Q: The target is a bacterial acylphosphatase: MKRVRLLISGKVQGVWYRQSTLNKAREVGVTGTVKNLDDGRVEAEIQGSEAQVQSMINWCHTGPEHARVDHIDVEDLHLAHNETSFLIMR

The starting binder is a nanobody: QVQLVESGGGSVQAGGSLRLSCAASGSISSFYIVGWFRQAPGKEREGVAALTTRRDKTYYADSVKGRFTVSLDNAKNTVYLQMNSLKPEDTALYYCAAAKMALYNPLSPSYYQYWGQGTQVTVSA

This is the structural model for those sequences.
């Protein structure tokens, strides 16, 4: 089990990025959160197996049709206990 | 097809230094991340250091922090590993590796897409 924070830069707000990430997270079977940051980035926290987390990162480089992803920073996090869903956060 | 070629390996005595180079046949800036890995006989391949090509963010294994430095020279299309204060425990075959996307763990060999053939580093007591 692995948890990471992603900081996603580019044209990633106002393009359905958060909802698309949620849909993909449910398909892959990861838990976590996604939110817009005030600086224009998207922040995601993703928890799952190493393969599930890497699959989410790979998708995040593409994102939804109108997104342009310029960079993704990855930070290792401690596991969250008892997390059972993936949520869009304010 | 992009190729990675390591060079700069050799034999040194403990306390010595070596500088490894990783040259890419294509543009090294086309990768998101370049990493250095090593494998000693009878051991699993382990991450040593890694660097993101666009933001110059670096990652180091605890065993090499303060002694090794990874860097990028875009003009020479080359990533370097400067290895100082070498110890016999650093003896291994050193590999350069790269990926075109961010990785869940830059120091894990999993999901690195491109690998060099390796250069031998031998540190005698």
């Amino acid at each position: 089990m692995k948890r990471v924070r992603l900081l996603i830069s580019g044209k990633v707000q106002g393009v359905w990025y958060r909802q698309s990430t949620l849909n993909k997270a449910r398909e892959v079977g990861v838990t976590g959160t996604v939110k817009n940051l005030d600086d224009g980035r998207v922040e995601a926290e993703i928890q799952g197996s190493e393969a599930q987390v890497q699959s989410m990162i790979n998708w995040c480089h593409t994102g939804p049709e109108h997104a342009r992803v310029d960079h993704i920073d990855v930070e290792d996090l401690h596991l969250a206990h008892n997390e059972t869903s993936f949520l869009i956060m304010r | 097809q992009v190729q990675l070629v390591e060079s700069g390996g050799g034999s040194v005595q403990a306390g010595g230094s070596l500088r490894l180079s990783c040259a890419a046949s294509g543009s090294i800036s086309s990768f998101y991340i370049v990493g250095w890995f090593r494998q000693a006989p009878g051991k699993e391949r382990e991450g040593v250091a890694a660097l993101t090509t666009r933001r110059d963010k670096t990652y180091y294994a605890d065993s090499v922090k303060g002694r090794f430095t990874v860097s990028l020279d875009n003009a020479k299309n080359t990533v370097y590993l400067q290895m100082n204060s070498l110890k016999p425990e650093d003896t291994a075959l050193y590999y350069c590796a790269a990926a075109k996307m961010a990785l869940y763990n830059p120091l894990s060999p999993s999901y690195y897409q491109y690998w060099g053939q390796g250069t031998q580093v031998t540190v005698s007591a």

Where do they meet?

A: The site combines a target helix, running through E50, Q54 and H61, with strands carrying K2, V4 and D70 to D76. The binder's CDR3 lies mainly against the helix, while CDR1 and CDR2 reach target H71. Numbering is sequential along each chain, with no antibody scheme. All structures and binding effects here are computed, and none is measured.

Q: The first trial is R55E/P106R. Binder R55, in CDR2, hydrogen-bonds to target S9 and rests on H71, while P106, in CDR3, has no lasting contact. What is the expected affinity change?

A: An increase is predicted, making this the running best. E55 hydrogen-bonds to target H71, though it sits near the like-charged D73. R106 forms a salt bridge with target D76 and a hydrogen bond to the V74 backbone, and binder K57 now pairs with target D73. Matching the strand's acidic residues probably helps, but this trial cannot divide the credit between the replacements.

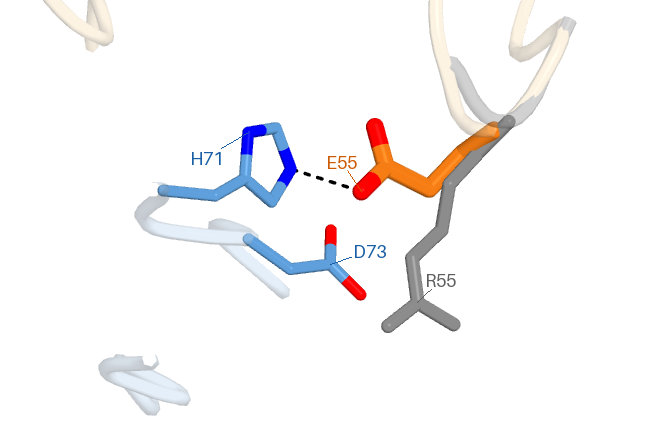
R55E beside target H71 and D73, with the old binder laid onto the new pose; in close-ups, old side chains are gray, new ones orange and target residues blue. In every panel, a dashed line is a polar contact in that particular model; the discussion ignores those that don't recur across predictions.

Q: Binder Y104, in CDR3, lies against target K2, V4, E50 and V53, and its backbone bonds to Q54. R106 holds target D76. Would Y104R/R106T outcompete the running best?

A: No, it is predicted to lose by a wide margin, with no reliable pose. Putting a charge on a partly nonpolar patch and removing the salt bridge could each contribute.

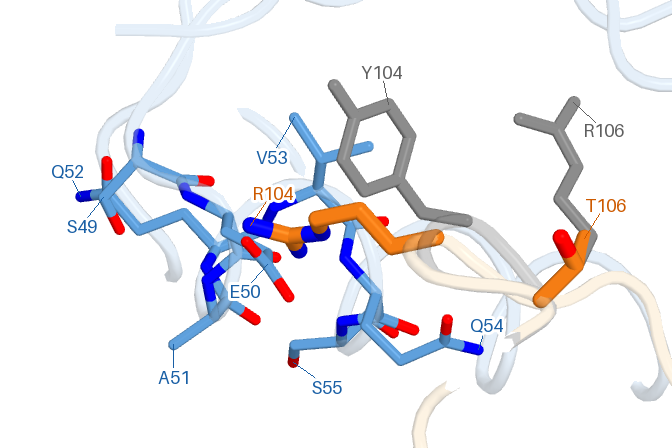
Y104R/R106T laid onto the earlier pose, near target E50, V53 and Q54.

Q: Binder R106 reaches target D76 and the V74 backbone. Predict the effect of R106N alone on complex formation.

A: It is predicted to be strongly disfavoured. N106 keeps no stable contact, and new hydrogen bonds from binder Y32 and R54 do not compensate. The short, neutral side chain probably lacks both the reach and the charge for target D76.

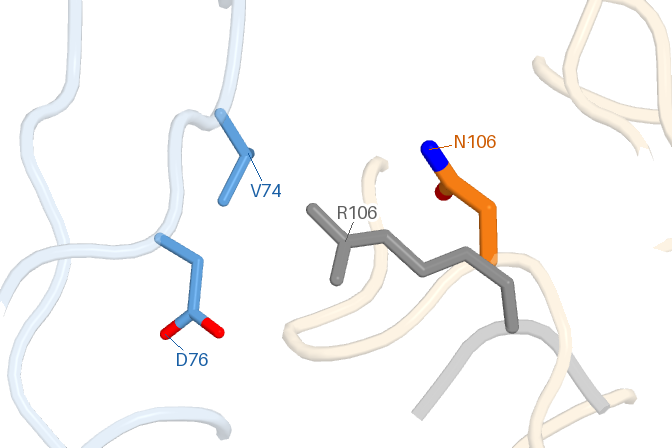
R106N with target V74 and D76.

Q: Binder Y32, in CDR1, rests on target H71. Does Y32F lose or gain affinity?

A: It loses predicted affinity. F32 still touches target H71 and adds H61, so the contacts do not explain the loss. The hydroxyl may suit this polar surface.

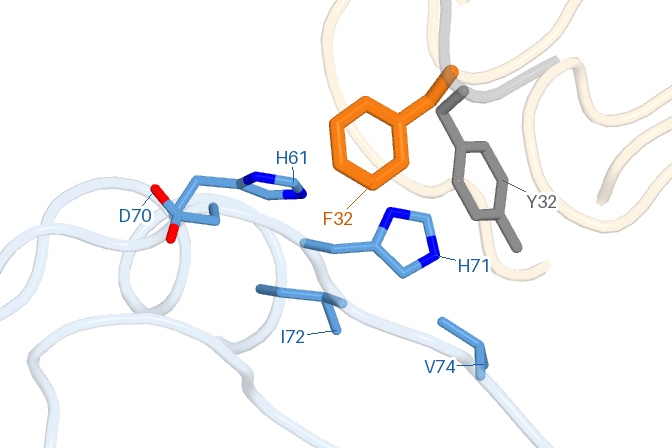
Y32F among target H61, D70, H71 and I72.

Q: Binder A102, in CDR3, touches target I72, and its backbone hydrogen-bonds to Q54 and H61. What affinity change is expected for A102V?

A: A decrease is predicted. V102 keeps those bonds and adds target I57 and V74, but binder Y32 and E55 lose contacts with target H71. The branched side chain may push the neighbouring loops out of position.

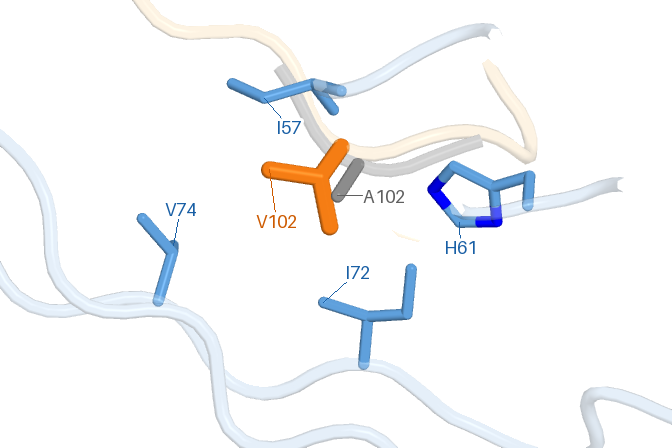
A102V among target I57, H61, I72 and V74.

Q: Binder Y111, in CDR3, leans on target Q54. Would Y111F outcompete the running best?

A: Plausibly not; the predictions look evenly matched, and Y111 stays. F111 leans on the same residue, suggesting that the ring supplies the contact in this pose.

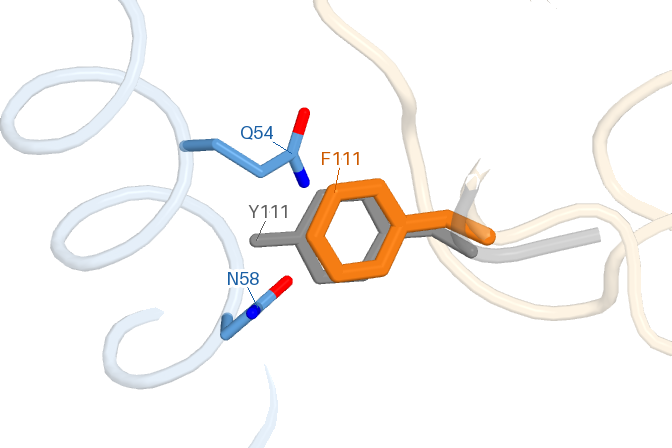
Y111F with target Q54 and N58.

Q: Binder L103, in CDR3, only grazes target Q54. Predict how L103S affects complex formation.

A: It is predicted to be disfavoured. S103 makes only glancing contacts, while binder Y104 leaves target V4 and V53 and binder N105 loses its hydrogen bond to target E50. Leucine may support the loop shape that positions these neighbours.

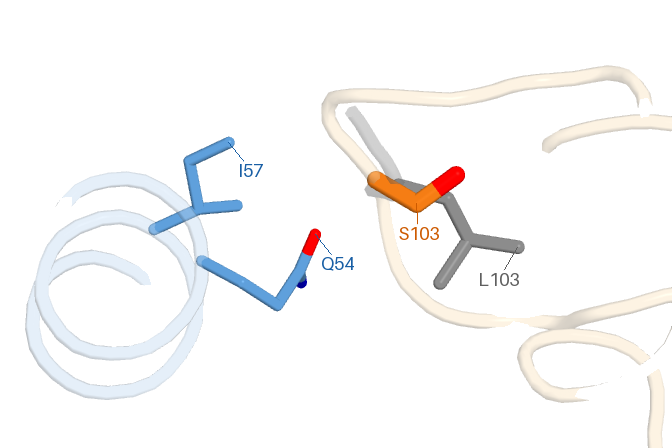
L103S near target Q54 and I57.

Q: Back at binder A102, which sits against target I72, does A102W lose or gain affinity?

A: It loses heavily in the prediction. W102 keeps the backbone bonds and touches target I57 and V74 instead of I72, but binder K57 loses its salt bridge to target D73. Together with valine, this suggests that added bulk here disturbs contacts elsewhere.

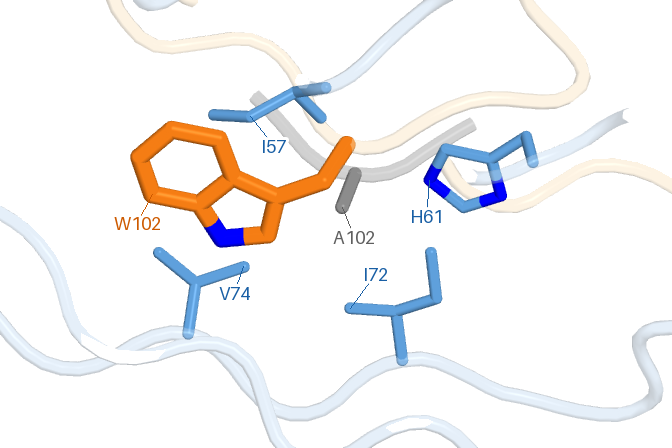
A102W among target I57, H61, I72 and V74.

Q: Binder Y104 covers target K2, V4, E50 and V53, and Y111 touches target Q54. What is the expected affinity change for Y104G/Y111F?

A: A large decrease is predicted, and no dependable pose emerges. Since Y111F alone changes little, glycine is the likely cause: it removes the packing side chain and may loosen the loop.

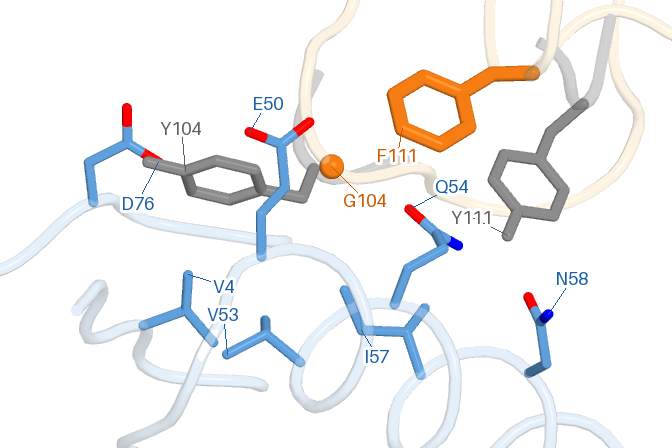
Y104G/Y111F laid onto the earlier pose, near target V4, E50, V53 and Q54.

Q: In CDR2, binder E55 bonds to target H71 close to D73, and binder K57 forms a salt bridge with that aspartate. Would E55R/K57R outcompete the running best?

A: No, it is predicted to lose. R55 takes over the bridge to target D73 but drops the bond to H71, and R57 merely brushes target V74 and E75. The bridge only changes hands, which may be why removing the like-charge pairing does not pay.

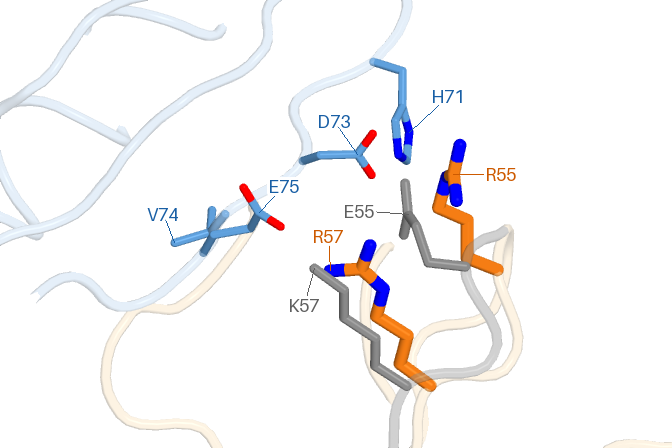
E55R/K57R with target H71, D73, V74 and E75.

Q: Binder N105, in CDR3, hydrogen-bonds to target E50. Predict the outcome of N105K for complex formation.

A: It is predicted to be strongly disfavoured, even though K105 forms a salt bridge with target E50. The contacts do not account for this. Asparagine may suit the loop's shape better.

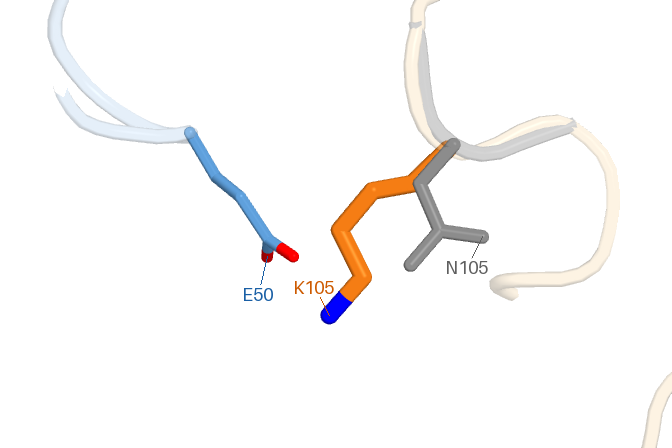
N105K beside target E50.

Q: Binder K100, in CDR3, scarcely reaches target H61. Does K100S lose or gain affinity?

A: Neither gain nor loss is predicted, so K100 stays. Serine is just as peripheral, and this side chain probably contributes little.

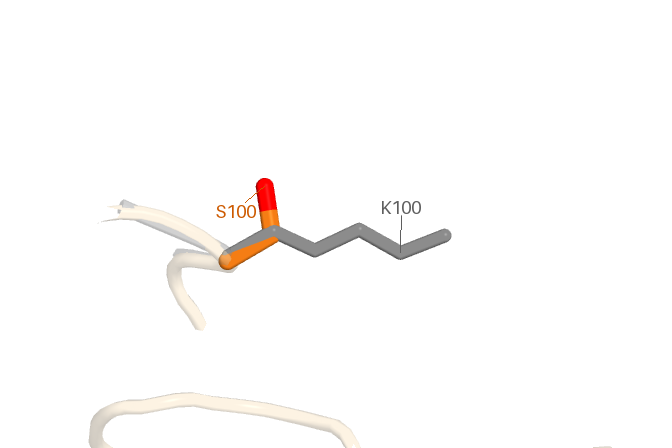
K100S, with no target residue close enough to be drawn.

Q: Binder E55 bonds to target H71, and R106 to target D76 and the V74 backbone. What affinity change is expected for E55K/R106Y?

A: A decrease is predicted. K55 rests on target H71 and Y106 on V74, without the former hydrogen bonds or salt bridge. Binder Y104 also slips off target V4 and V53. Packing seems a poor substitute for those polar links, though either replacement could be responsible.

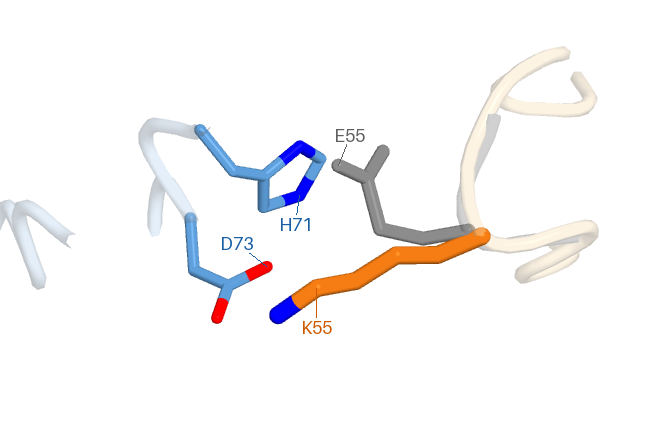
E55K near target H71 and D73, with the old binder laid onto the new pose.

Q: Binder Y104 spreads its ring over target K2, V4, E50 and V53. Would Y104I outcompete the running best?

A: Yes, it is predicted to, and it becomes the running best. I104 gives up target V4, keeps the rest along with its backbone bond, and packs against Q54. Binder Y111 now hydrogen-bonds to target E50, although R106 loses its bond to the target V74 backbone. A compact hydrophobic side chain may fit the helix better and let Y111 approach.

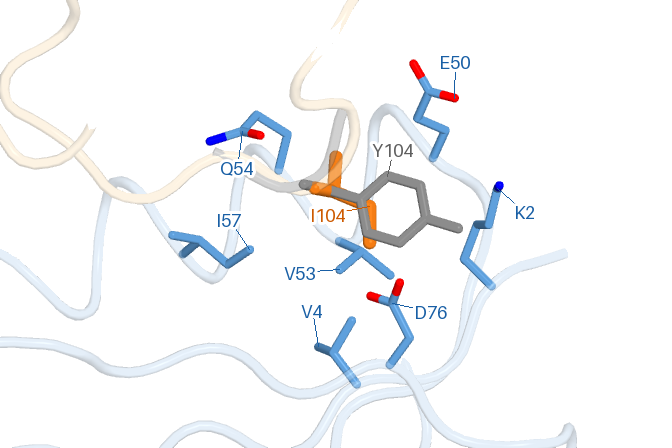
Y104I among target K2, V4, E50, V53 and Q54.

Q: Binder I104 now sits on target K2, E50, V53 and Q54, and R106 still pairs with target D76. Predict what I104T/R106H does to complex formation.

A: It is predicted to be strongly disfavoured. T104 gains a backbone bond to target K2 but loses V53, and H106 finds no lasting partner. Reduced hydrophobic packing and the missing salt bridge probably both matter, but they are not separated here.

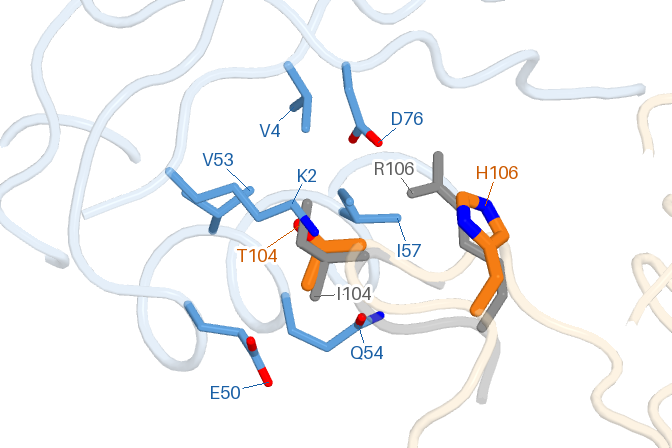
I104T/R106H with target K2, E50, V53, Q54 and D76.

Q: Binder E55 bonds to target H71 and touches D73, while N105 now rests against target E50. Does E55S/N105R lose or gain affinity?

A: It loses predicted affinity. S55 hardly reaches target H71, and R105 forms a salt bridge with target E50. As with lysine at 105, that bridge comes with no overall gain, though the shortened side chain at 55 may share the blame.

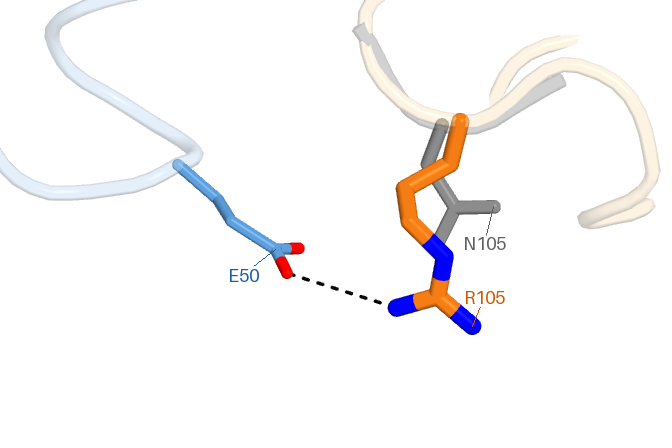
N105R beside target E50.

Q: Which design is best overall?

A: The one carrying R55E/Y104I/P106R. It has a confidently modelled interface and is predicted to bind far better than the start.

Its sequence is: QVQLVESGGGSVQAGGSLRLSCAASGSISSFYIVGWFRQAPGKEREGVAALTTREDKTYYADSVKGRFTVSLDNAKNTVYLQMNSLKPEDTALYYCAAAKMALINRLSPSYYQYWGQGTQVTVSA

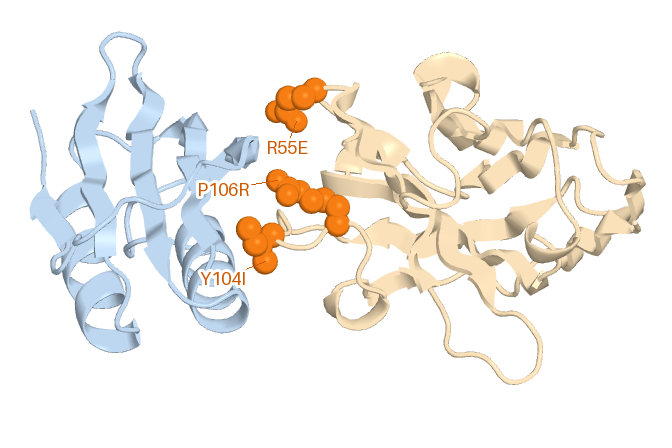
The whole final complex, with the target pale blue, the binder pale orange and side chains that differ from the start as orange spheres.

Q: What does this target want from a binder?

A: Along the helix, the predictions favour a small residue at binder 102, whose backbone bonds to target Q54 and H61, and a compact hydrophobic one at 104, covering target V53 and its neighbours. Leucine at 103 and asparagine at 105 are worth keeping. Binder M101 packs on target N58 and H61, and Y111 supplies a ring for target Q54 and, alongside I104, a hydrogen bond to E50.

Along the strand, they favour long positive side chains facing the aspartates: binder R106 for target D76 and binder K57 for target D73. Binder Y32, R54 and E55 surround target H71. Tyrosine is preferred to phenylalanine at 32, while the case for glutamate at 55 rests only on combined replacements.

The predictions argue against bulk at binder 102, glycine at 104, lysine at 105 and giving up arginine at 106. Arginine and threonine at 104, and arginine at 105, also fare poorly, though only in combinations. An added contact or salt bridge is not enough by itself, so check what the rest of the interface loses in exchange.